The target is a putative stabilisation protein from the Rhizobium/Agrobacterium group.

Target sequence: MKLRYTTRALREIDEAISYIGNHSPQGADNVAVRIREALTFLREQPFAGSVTSRKNTRRFFLKPYPYTVYYRVGAGEIIIQRFRHTSRKS

Starting nanobody, numbered sequentially: EVQLVESGGRLVRTGGSLRLSCAASGSTSSVGSYGWFRQAPGKEREVVALIFLRLLIEWHADFVKGRFTISRDNAKNTVYLQMNSLKPEDTAVYYCAAVTLSRSPYYWGQGTQVTVSS

Co-folded model of the target and the binder:
């Protein structure tokens, strides 16, 4: 599985890491490790995230952090589209 | 604070190669990502490539995919843009940029001119 990113998703991830890093430099490193682990996991298990109302679009909760990865599964690739704070109830 | 100094821009022929360098200094340990941007006369500045240090991810715009490669030398705090198969439409001022963890505005270098002749 190829792993691809929108520029919006990459900026949102970097902003989240920066936000946490403002409060805790070690926290920035920890969340970055967790995000890399999640991205690797999704590449290996593309259907692990929950389906959404949009065709081929899924969401993956980044436990224990309050963030959600939105991604699309395409032919031979996963496209990370958004990285949003989990502010809404499921 | 982060200071960025670009170098390596020059006149090259179509099909040629060029490597740009961006030397970073100051509070570089706080940098989350670096990027290369370009601006041609009469056009808006556009992103060429990004490198995310904590994610270990490199991203390249579709219009340069397969021709340009962003990289970083951690020991020298230097970001590179290797440019191959250059075309006249690649002619622009190339800027290095950095984004820090403090959510400051982008830090920018002064730019380096790349000119690709027929």
């Amino acid at each position: 599985m190829k792993l691809r990113y929108t520029t919006r998703a990459l900026r949102e991830i970097d902003e989240a890491i920066s936000y946490i890093g403002n409060h805790s430099p070690q926290g920035a490193d920890n969340v970055a490790v967790r995000i890399r682990e999640a991205l690797t996991f999704l590449r290996e298990q593309p259907f692990a995230g929950s389906v959404t109302s949009r065709k081929n679009t899924r969401r993956f909760f980044l436990k224990p952090y309050p963030y959600t990865v939105y991604y699309r599964v395409g032919a031979g690739e996963i496209i990370i589209q958004r990285f949003r704070h989990t502010s809404r109830k499921s | 604070e982060v200071q960025l100094v670009e170098s390596g821009g020059r006149l090259v022929r179509t099909g040629g190669s060029l490597r740009l360098s961006c030397a970073a200094s100051g509070s570089t340990s706080s940098v989350g990502s670096y990027g290369w941007f370009r601006q041609a006369p009469g056009k808006e500045r556009e992103v060429v490539a990004l490198i995310f240090l904590r994610l270990l991810i490199e991203w390249h715009a579709d219009f340069v995919k397969g021709r340009f490669t962003i990289s970083r030398d951690n020991a020298k705090n230097t970001v590179y843009l290797q440019m191959n198969s250059l075309k006249p439409e690649d002619t622009a001022v190339y800027y290095c940029a950095a984004v820090t963890l403090s959510r400051s505005p982008y830090y920018w270098g002064q730019g380096t001119q790349v000119t690709v002749s027929s």

All structures and binding effects here are computed, not measured, and may be mistaken.

Problem: Does changing the binder's Phe52 to Leu and Leu101 to Gly reduce its predicted affinity?

Solution: No, it raises it, and this variant becomes the template for further changes. In CDR2, Leu52 keeps the contact with target Leu10 but gives up Asp14. In CDR3, Gly101 only grazes target Ser18, where leucine rested. Binder Leu55 and Trp59 gain packing against target Ala32 and Tyr5 respectively, which may outweigh binder Leu56 leaving target Arg36.

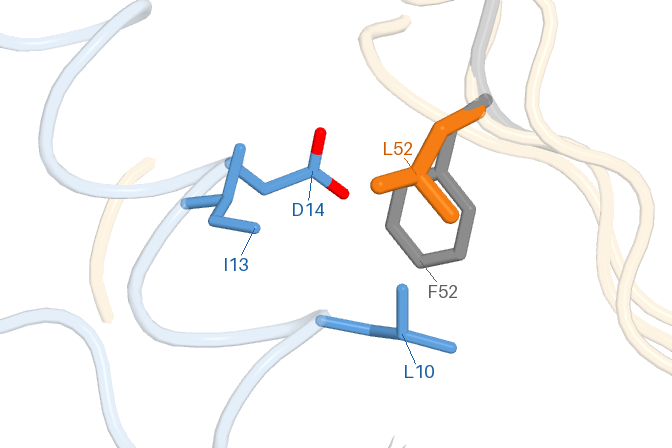
Phe52 to Leu near target Leu10, Ile13 and Asp14, with the old side chain gray, the new one orange and target residues blue. Only one of the repeated predictions is pictured each time, with dashes for its possible hydrogen bonds; some don't hold up in repeat predictions, and the text doesn't count them.

Problem: True or false: compared with the template, Leu52 to Phe with Gly101 to Asn alters predicted binding very little.

Solution: True, so the template stays. Phe52 regains target Asp14, Asn101 finds no lasting partner, and binder Leu55 loses target Ala32 and Ile35. Since either residue seems acceptable at 52, the previous gain may owe more to removing Leu101.

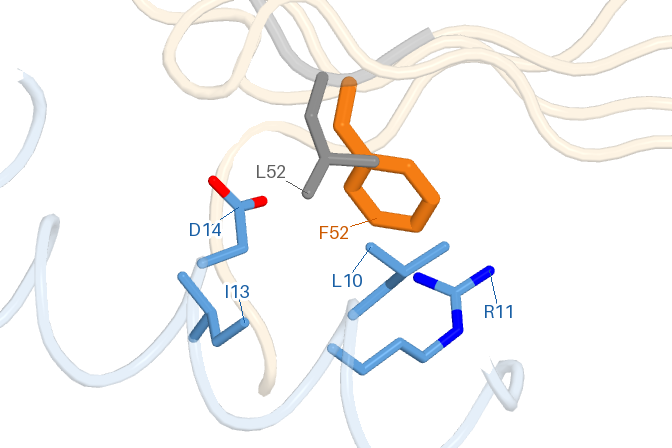
Leu52 to Phe beside target Leu10, Arg11, Ile13 and Asp14.

Problem: What are Gly32 to Asp, Gly101 to Arg and Tyr106 to Lys together likely to do to binding?

Solution: They are predicted to diminish it greatly. The original residues lightly touch target Asp14, Ser18 and Arg11 respectively, and the variant cannot be placed reliably. Repulsion is a plausible cause, with Asp32 near target Asp14 and Lys106 near target Arg11.

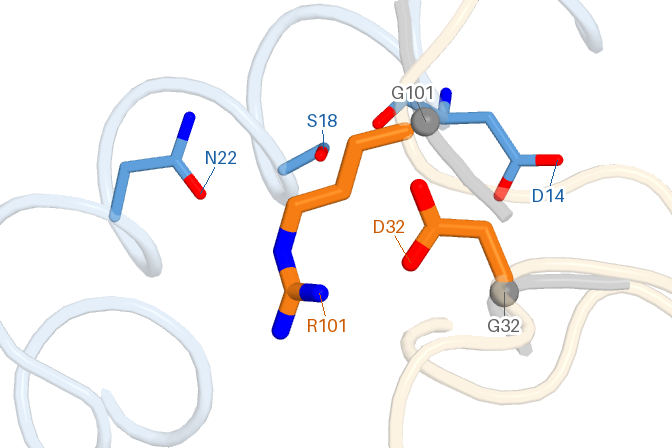
Gly101 to Arg and Gly32 to Asp, overlaid on the template's pose, with target Asp14, Ser18 and Asn22.

Problem: Were the binder to carry Leu55 to Glu and Ser102 to His, how would it fare relative to the template?

Solution: Likely far worse, with no dependable model of the complex. Ser102 only skims target Glu15 and Ser18, but Leu55 nestles among target Ile13, Ile17, Ala32, Ile35 and Arg36. Burying a carboxylate in that mostly nonpolar pocket is probably costly.

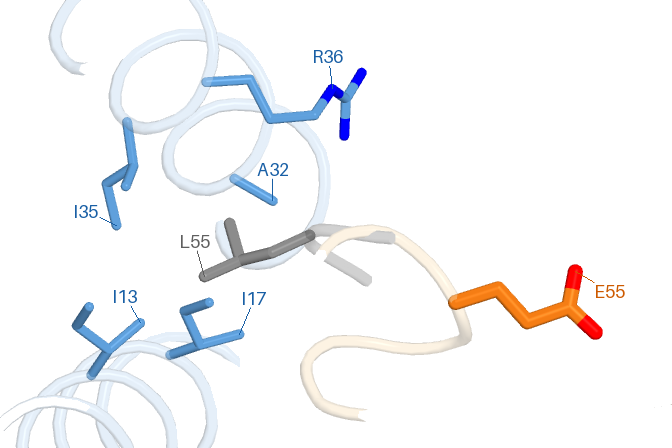
Leu55 to Glu among target Ile13, Ile17, Ala32, Ile35 and Arg36.

Problem: Does Leu52 to Trp with Arg54 to Ser reduce predicted affinity?

Solution: Yes, sharply, and the binder's placement becomes uncertain. In CDR2, Arg54 forms a salt bridge with target Asp29 and lies against Ile17 and Ala28. Serine lacks that charge and reach, while tryptophan may be too bulky beside target Leu10. Either could be responsible.

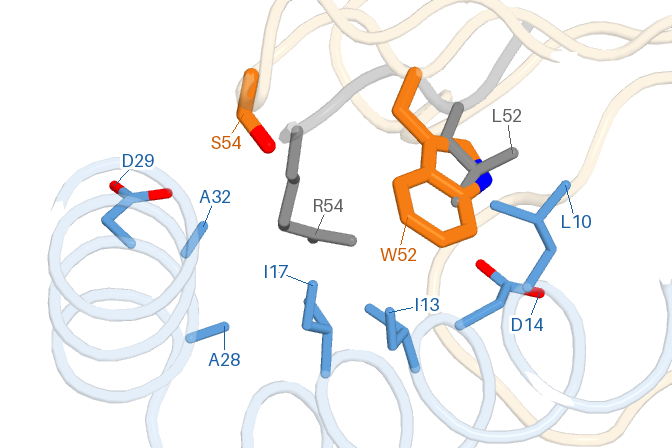
Arg54 to Ser and Leu52 to Trp, with target Leu10, Ile17, Ala28 and Asp29.

Problem: True or false: Thr100 to His with Ser102 to Gly makes little difference to the template's predicted binding.

Solution: True, and the template is retained. Both CDR3 residues brush target Ser18, Ser102 also brushes target Glu15, and neither replacement holds a contact. There seems to be little to lose here.

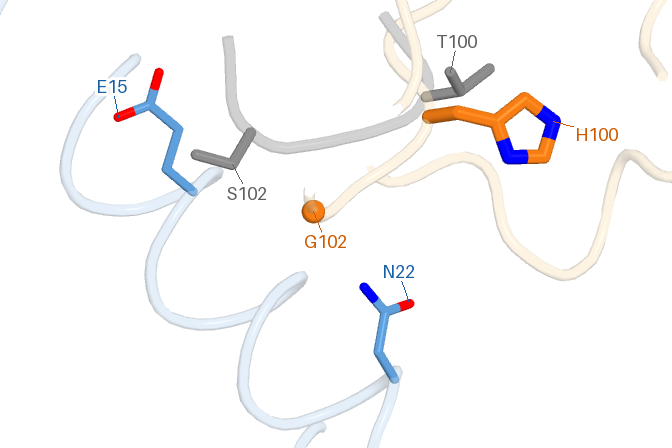
Ser102 to Gly and Thr100 to His, with target Glu15 and Asn22.

Problem: What is Ser33 to Lys with Gly101 to Leu likely to do to binding?

Solution: The expected result is a large loss. In CDR1, Ser33 hydrogen-bonds to target Asp14, and Lys33 makes a salt bridge instead. Leu101 only skirts target Ser18, Asn22 and Ala28, and binder Trp59 stops packing against target Tyr5. The larger side chains may shift the binder enough to outweigh the new charge pair.

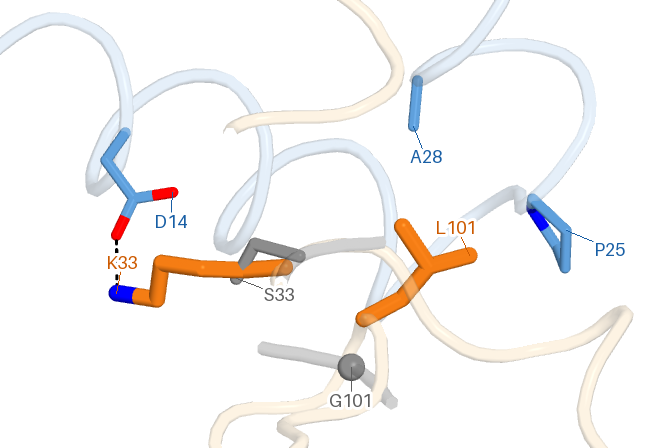
Gly101 to Leu and Ser33 to Lys, with the template overlaid on the new pose, near target Asp14, Pro25 and Ala28.

Problem: With Leu50 to Ile and Leu52 to Lys, how would the binder compare with the template?

Solution: Likely much worse, and no convincing bound arrangement emerges. Both CDR2 leucines meet target Leu10, Leu50 only faintly. Lysine would bring a charge to this nonpolar contact, though isoleucine's different branching could also contribute.

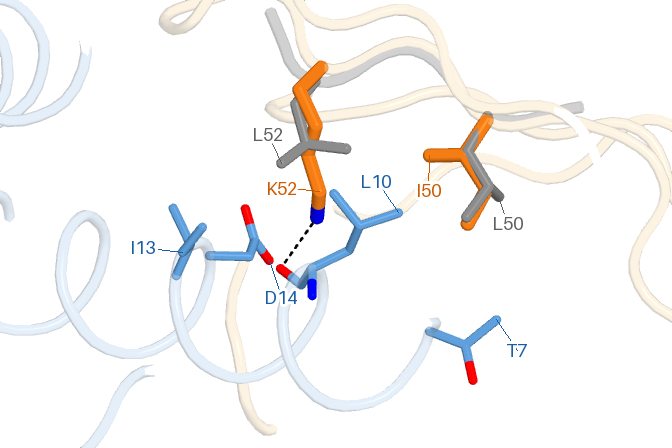
Leu52 to Lys and Leu50 to Ile, with target Thr7, Leu10, Ile13 and Asp14.

Problem: Does Leu55 to Trp with Ile57 to Val lower the computed affinity?

Solution: Yes, greatly, leaving the complex poorly defined. Tryptophan may overfill Leu55's pocket around target Ile13 and Ile35, while valine shortens a CDR2 side chain that rests on target Tyr5 and Leu10. Both remain hydrophobic, so shape appears to matter too.

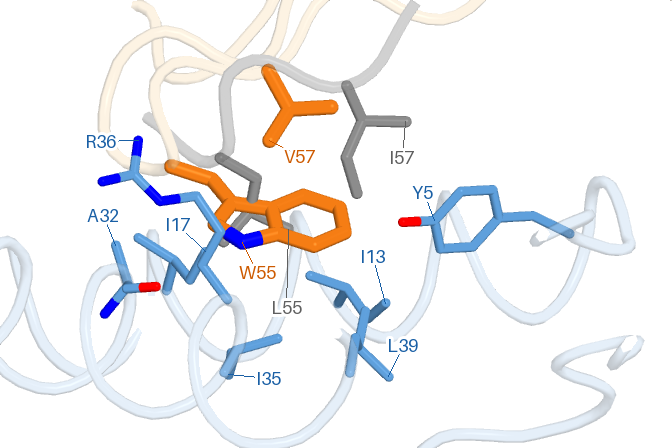
Leu55 to Trp and Ile57 to Val, with target Tyr5, Ile13, Ile17, Ile35 and Leu39.

Problem: True or false: Ser33 to Asp with Leu52 to Gly leaves modelled binding close to the template's.

Solution: False; predicted binding deteriorates severely, with no trustworthy placement. Aspartate would confront target Asp14 with a like charge where serine offers a hydrogen bond, and glycine removes the side chain covering target Leu10. Both are plausible penalties.

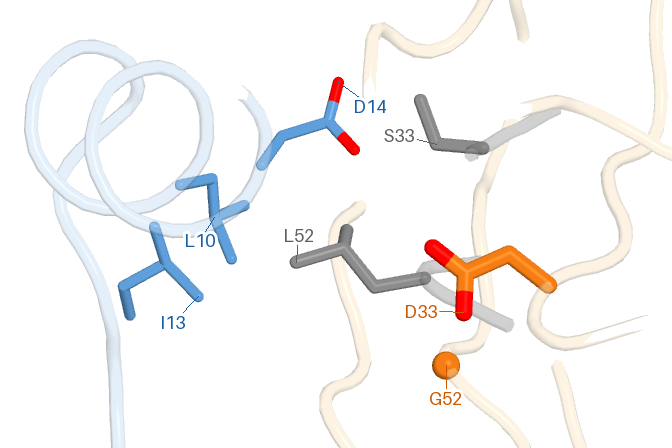
Leu52 to Gly and Ser33 to Asp beside target Leu10, Ile13 and Asp14.

Problem: What are Leu52 to Arg and Trp59 to Tyr likely to do to binding?

Solution: They are expected to weaken it greatly, and the bound geometry is uncertain. Trp59 in CDR2 covers target Tyr5, Thr7 and Leu10 and hydrogen-bonds to the Tyr5 backbone. Tyrosine may not reproduce that fit, and arginine probably suits target Leu10 poorly.

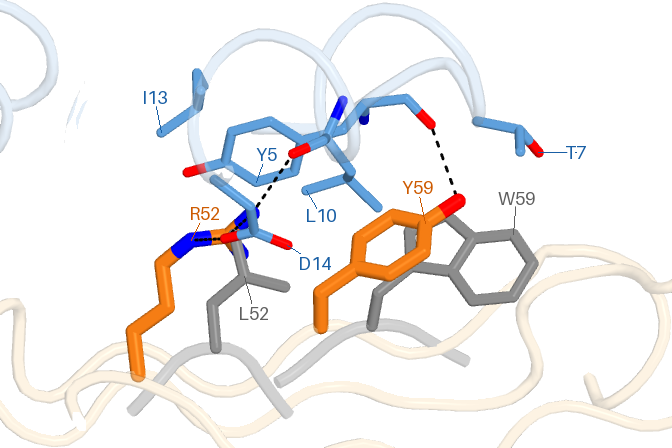
Trp59 to Tyr and Leu52 to Arg, with target Tyr5, Thr7, Leu10 and Asp14.

Problem: Were the binder to carry Ser102 to Tyr and Arg103 to Ser, how would it fare?

Solution: Likely on par with the template, which stays. Tyr102 trades glancing contacts with target Glu15 and Ser18 for packing against Tyr19, while neither residue at binder position 103 engages steadily. The contacts do not explain why the added packing brings no gain.

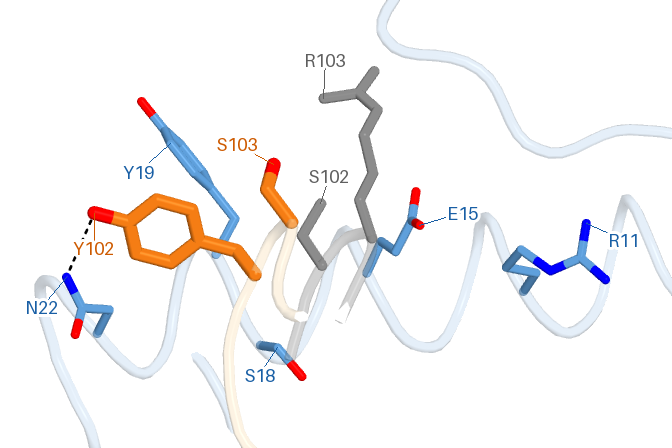
Ser102 to Tyr and Arg103 to Ser, with target Glu15, Ser18 and Tyr19.

Problem: Does Gly32 to Leu with Gly101 to Thr reduce predicted affinity?

Solution: No, it raises it greatly, and this step supplies the new template. Both glycines hardly reach the target. Now Leu32 in CDR1 lies against target Ile17 and Ser18, and Thr101 makes backbone hydrogen bonds with target Ser18 and Asn22. Binder Thr100 and Ser104 add backbone hydrogen bonds to target Ser18 and Arg11 respectively. Together the changes seem to seat both loops on the helix, although binder Leu55 loses target Ile17 and binder Arg54 loses target Ala28.

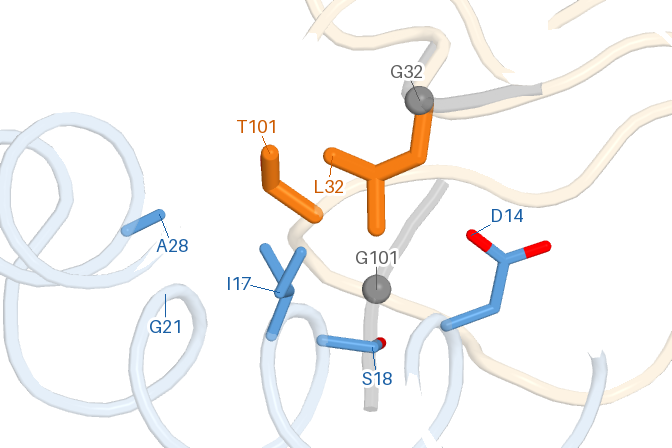
Gly101 to Thr and Gly32 to Leu, with the earlier binder overlaid on the new pose, near target Asp14, Ile17 and Ser18.

Problem: True or false: compared with this template, Ile57 to Phe, Trp59 to Ser and Ser104 to Tyr alter predicted binding very little.

Solution: False; modelled binding deteriorates sharply. Phe57 keeps target Tyr5 but trades Leu10 for Leu39. Ser59 retains only target Leu10, losing Tyr5 and Thr7. Tyr104 forfeits backbone hydrogen bonds to target Arg11 and Ser18. The cost may be spread across CDR2 and CDR3.

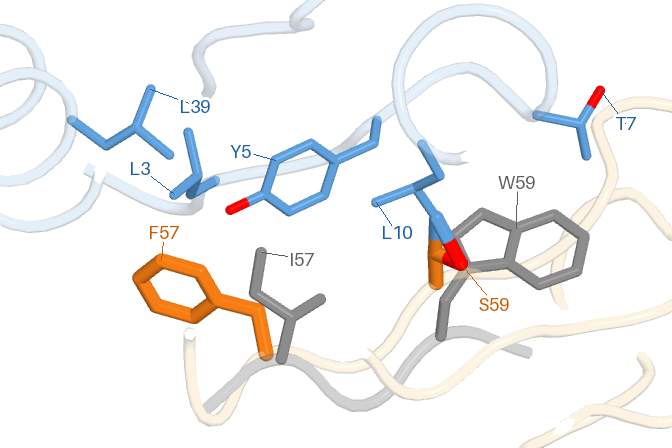
Ile57 to Phe and Trp59 to Ser, with target Tyr5, Thr7, Leu10 and Leu39.

Problem: What is Val99 to Leu with Pro105 to Ile likely to do to binding?

Solution: It is predicted to diminish it. Leu99 keeps target Asp14 and adds Arg11, but Ile105 loses proline's faint touch on that arginine. Binder Tyr106 also leaves it, and binder Thr100 loses its hydrogen bond to target Ser18. Extra bulk or the loss of proline's rigidity may reshape CDR3.

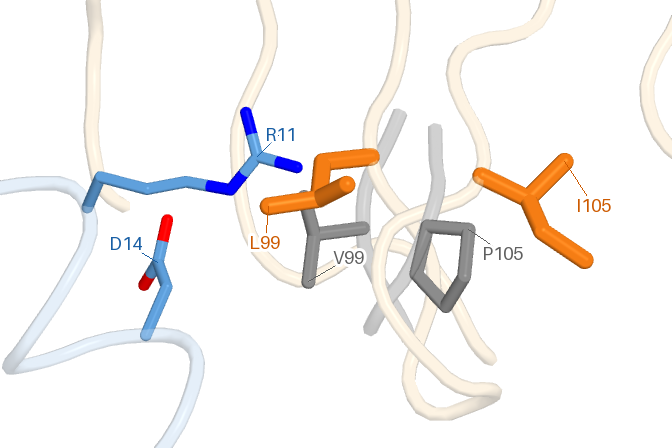
Val99 to Leu and Pro105 to Ile near target Arg11 and Asp14.

Problem: Given Ser33 to Asn and Tyr106 to Asp, how would the binder fare relative to the template?

Solution: Likely far worse. Asn33 still hydrogen-bonds to target Asp14, but Asp106 loses tyrosine's contact with target Arg11 despite its complementary charge. Binder Arg54 now pairs with target Asp14, while binder Leu32 leaves target Ile17 and Ser18, suggesting a rearrangement that sacrifices useful packing.

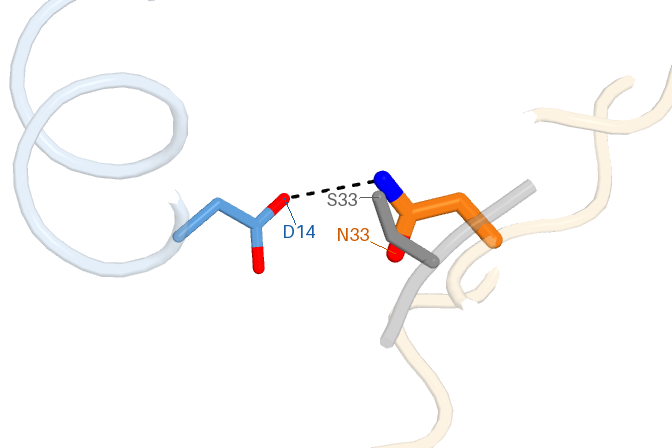
Ser33 to Asn beside target Asp14.

Problem: Does Val99 to Arg with Tyr106 to Arg lower the expected affinity?

Solution: Yes, by a wide margin. Arg99 adds salt bridges to target Asp14 and Glu15, yet target Arg11 loses both Tyr106's packing and binder Ser104's hydrogen bond. Added positive charge near that arginine may cost more than the bridges return.

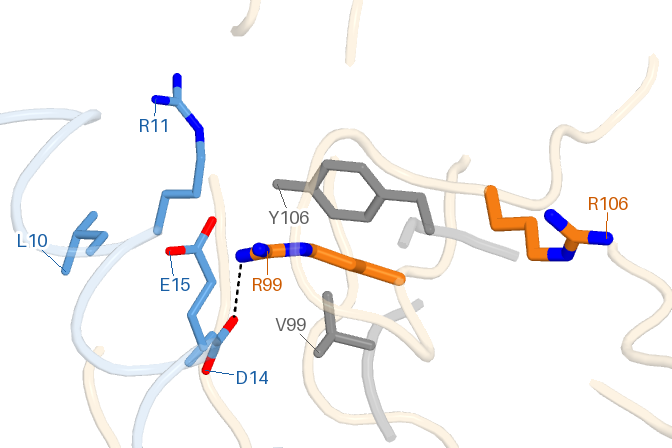
Val99 to Arg and Tyr106 to Arg, with target Leu10, Arg11, Asp14 and Glu15.

Problem: True or false: Arg54 to Lys, Ser102 to Asp and Ser104 to Thr together leave the template's predicted binding much as it is.

Solution: False; predicted binding improves, and all three are kept. Lys54 preserves the contacts with target Asp29, Ala32 and Arg36 and adds Ala28. Asp102 remains peripheral. Thr104 holds target Arg11 and Glu15 but drops the hydrogen bond to Ser18. These small shifts do not clearly explain the gain or single out one change.

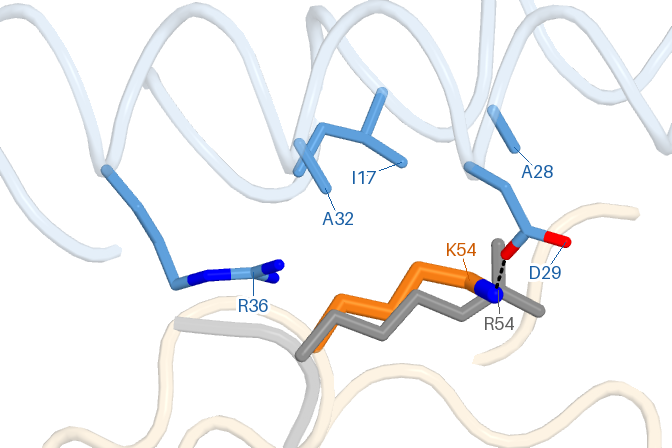
Arg54 to Lys, with target Ala28, Asp29, Ala32 and Arg36.

That step gives the best design of the series, predicted to bind far better than the start: EVQLVESGGRLVRTGGSLRLSCAASGSTSSVLSYGWFRQAPGKEREVVALILLKLLIEWHADFVKGRFTISRDNAKNTVYLQMNSLKPEDTAVYYCAAVTTDRTPYYWGQGTQVTVSS

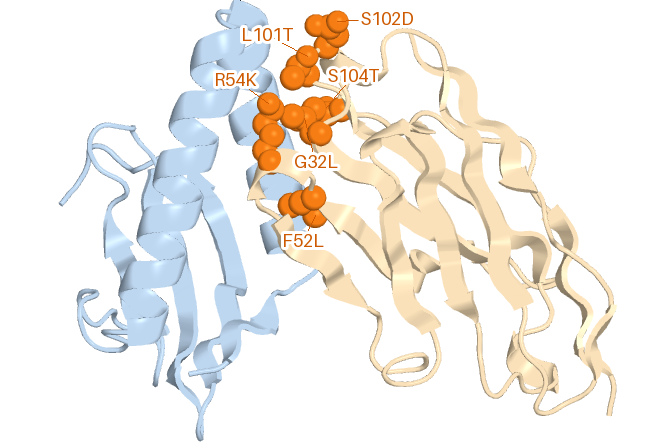
The whole final complex, with the target pale blue, the binder pale orange and side chains that differ from the start as orange spheres.

Against this target, the predictions favor a closely fitted hydrophobic CDR2, though grouped changes make each preference an inference. Binder position 52 takes leucine or phenylalanine against target Leu10, Leu55 fits among target Ile13, Ala32 and Ile35, and Ile57 and Trp59 cover target Tyr5 and Leu10. Beside them, a long positive side chain at 54 pairs with target Asp29.

Along the target helix from Arg11 to Ser18, the favored binder has leucine at 32, a small hydrogen-bonding serine at 33, compact Val99 with Pro105, threonines at 100, 101 and 104 making backbone hydrogen bonds, and Tyr106 next to target Arg11. Binder positions 102 and 103 appear tolerant.

The predictions disfavor charge or tryptophan at binder positions 52 and 55, glycine at 52, smaller residues at 59, larger ones at 33, leucine at 101 and charge at 106. They also argue against gaining a salt bridge to target Asp14 at the expense of existing packing.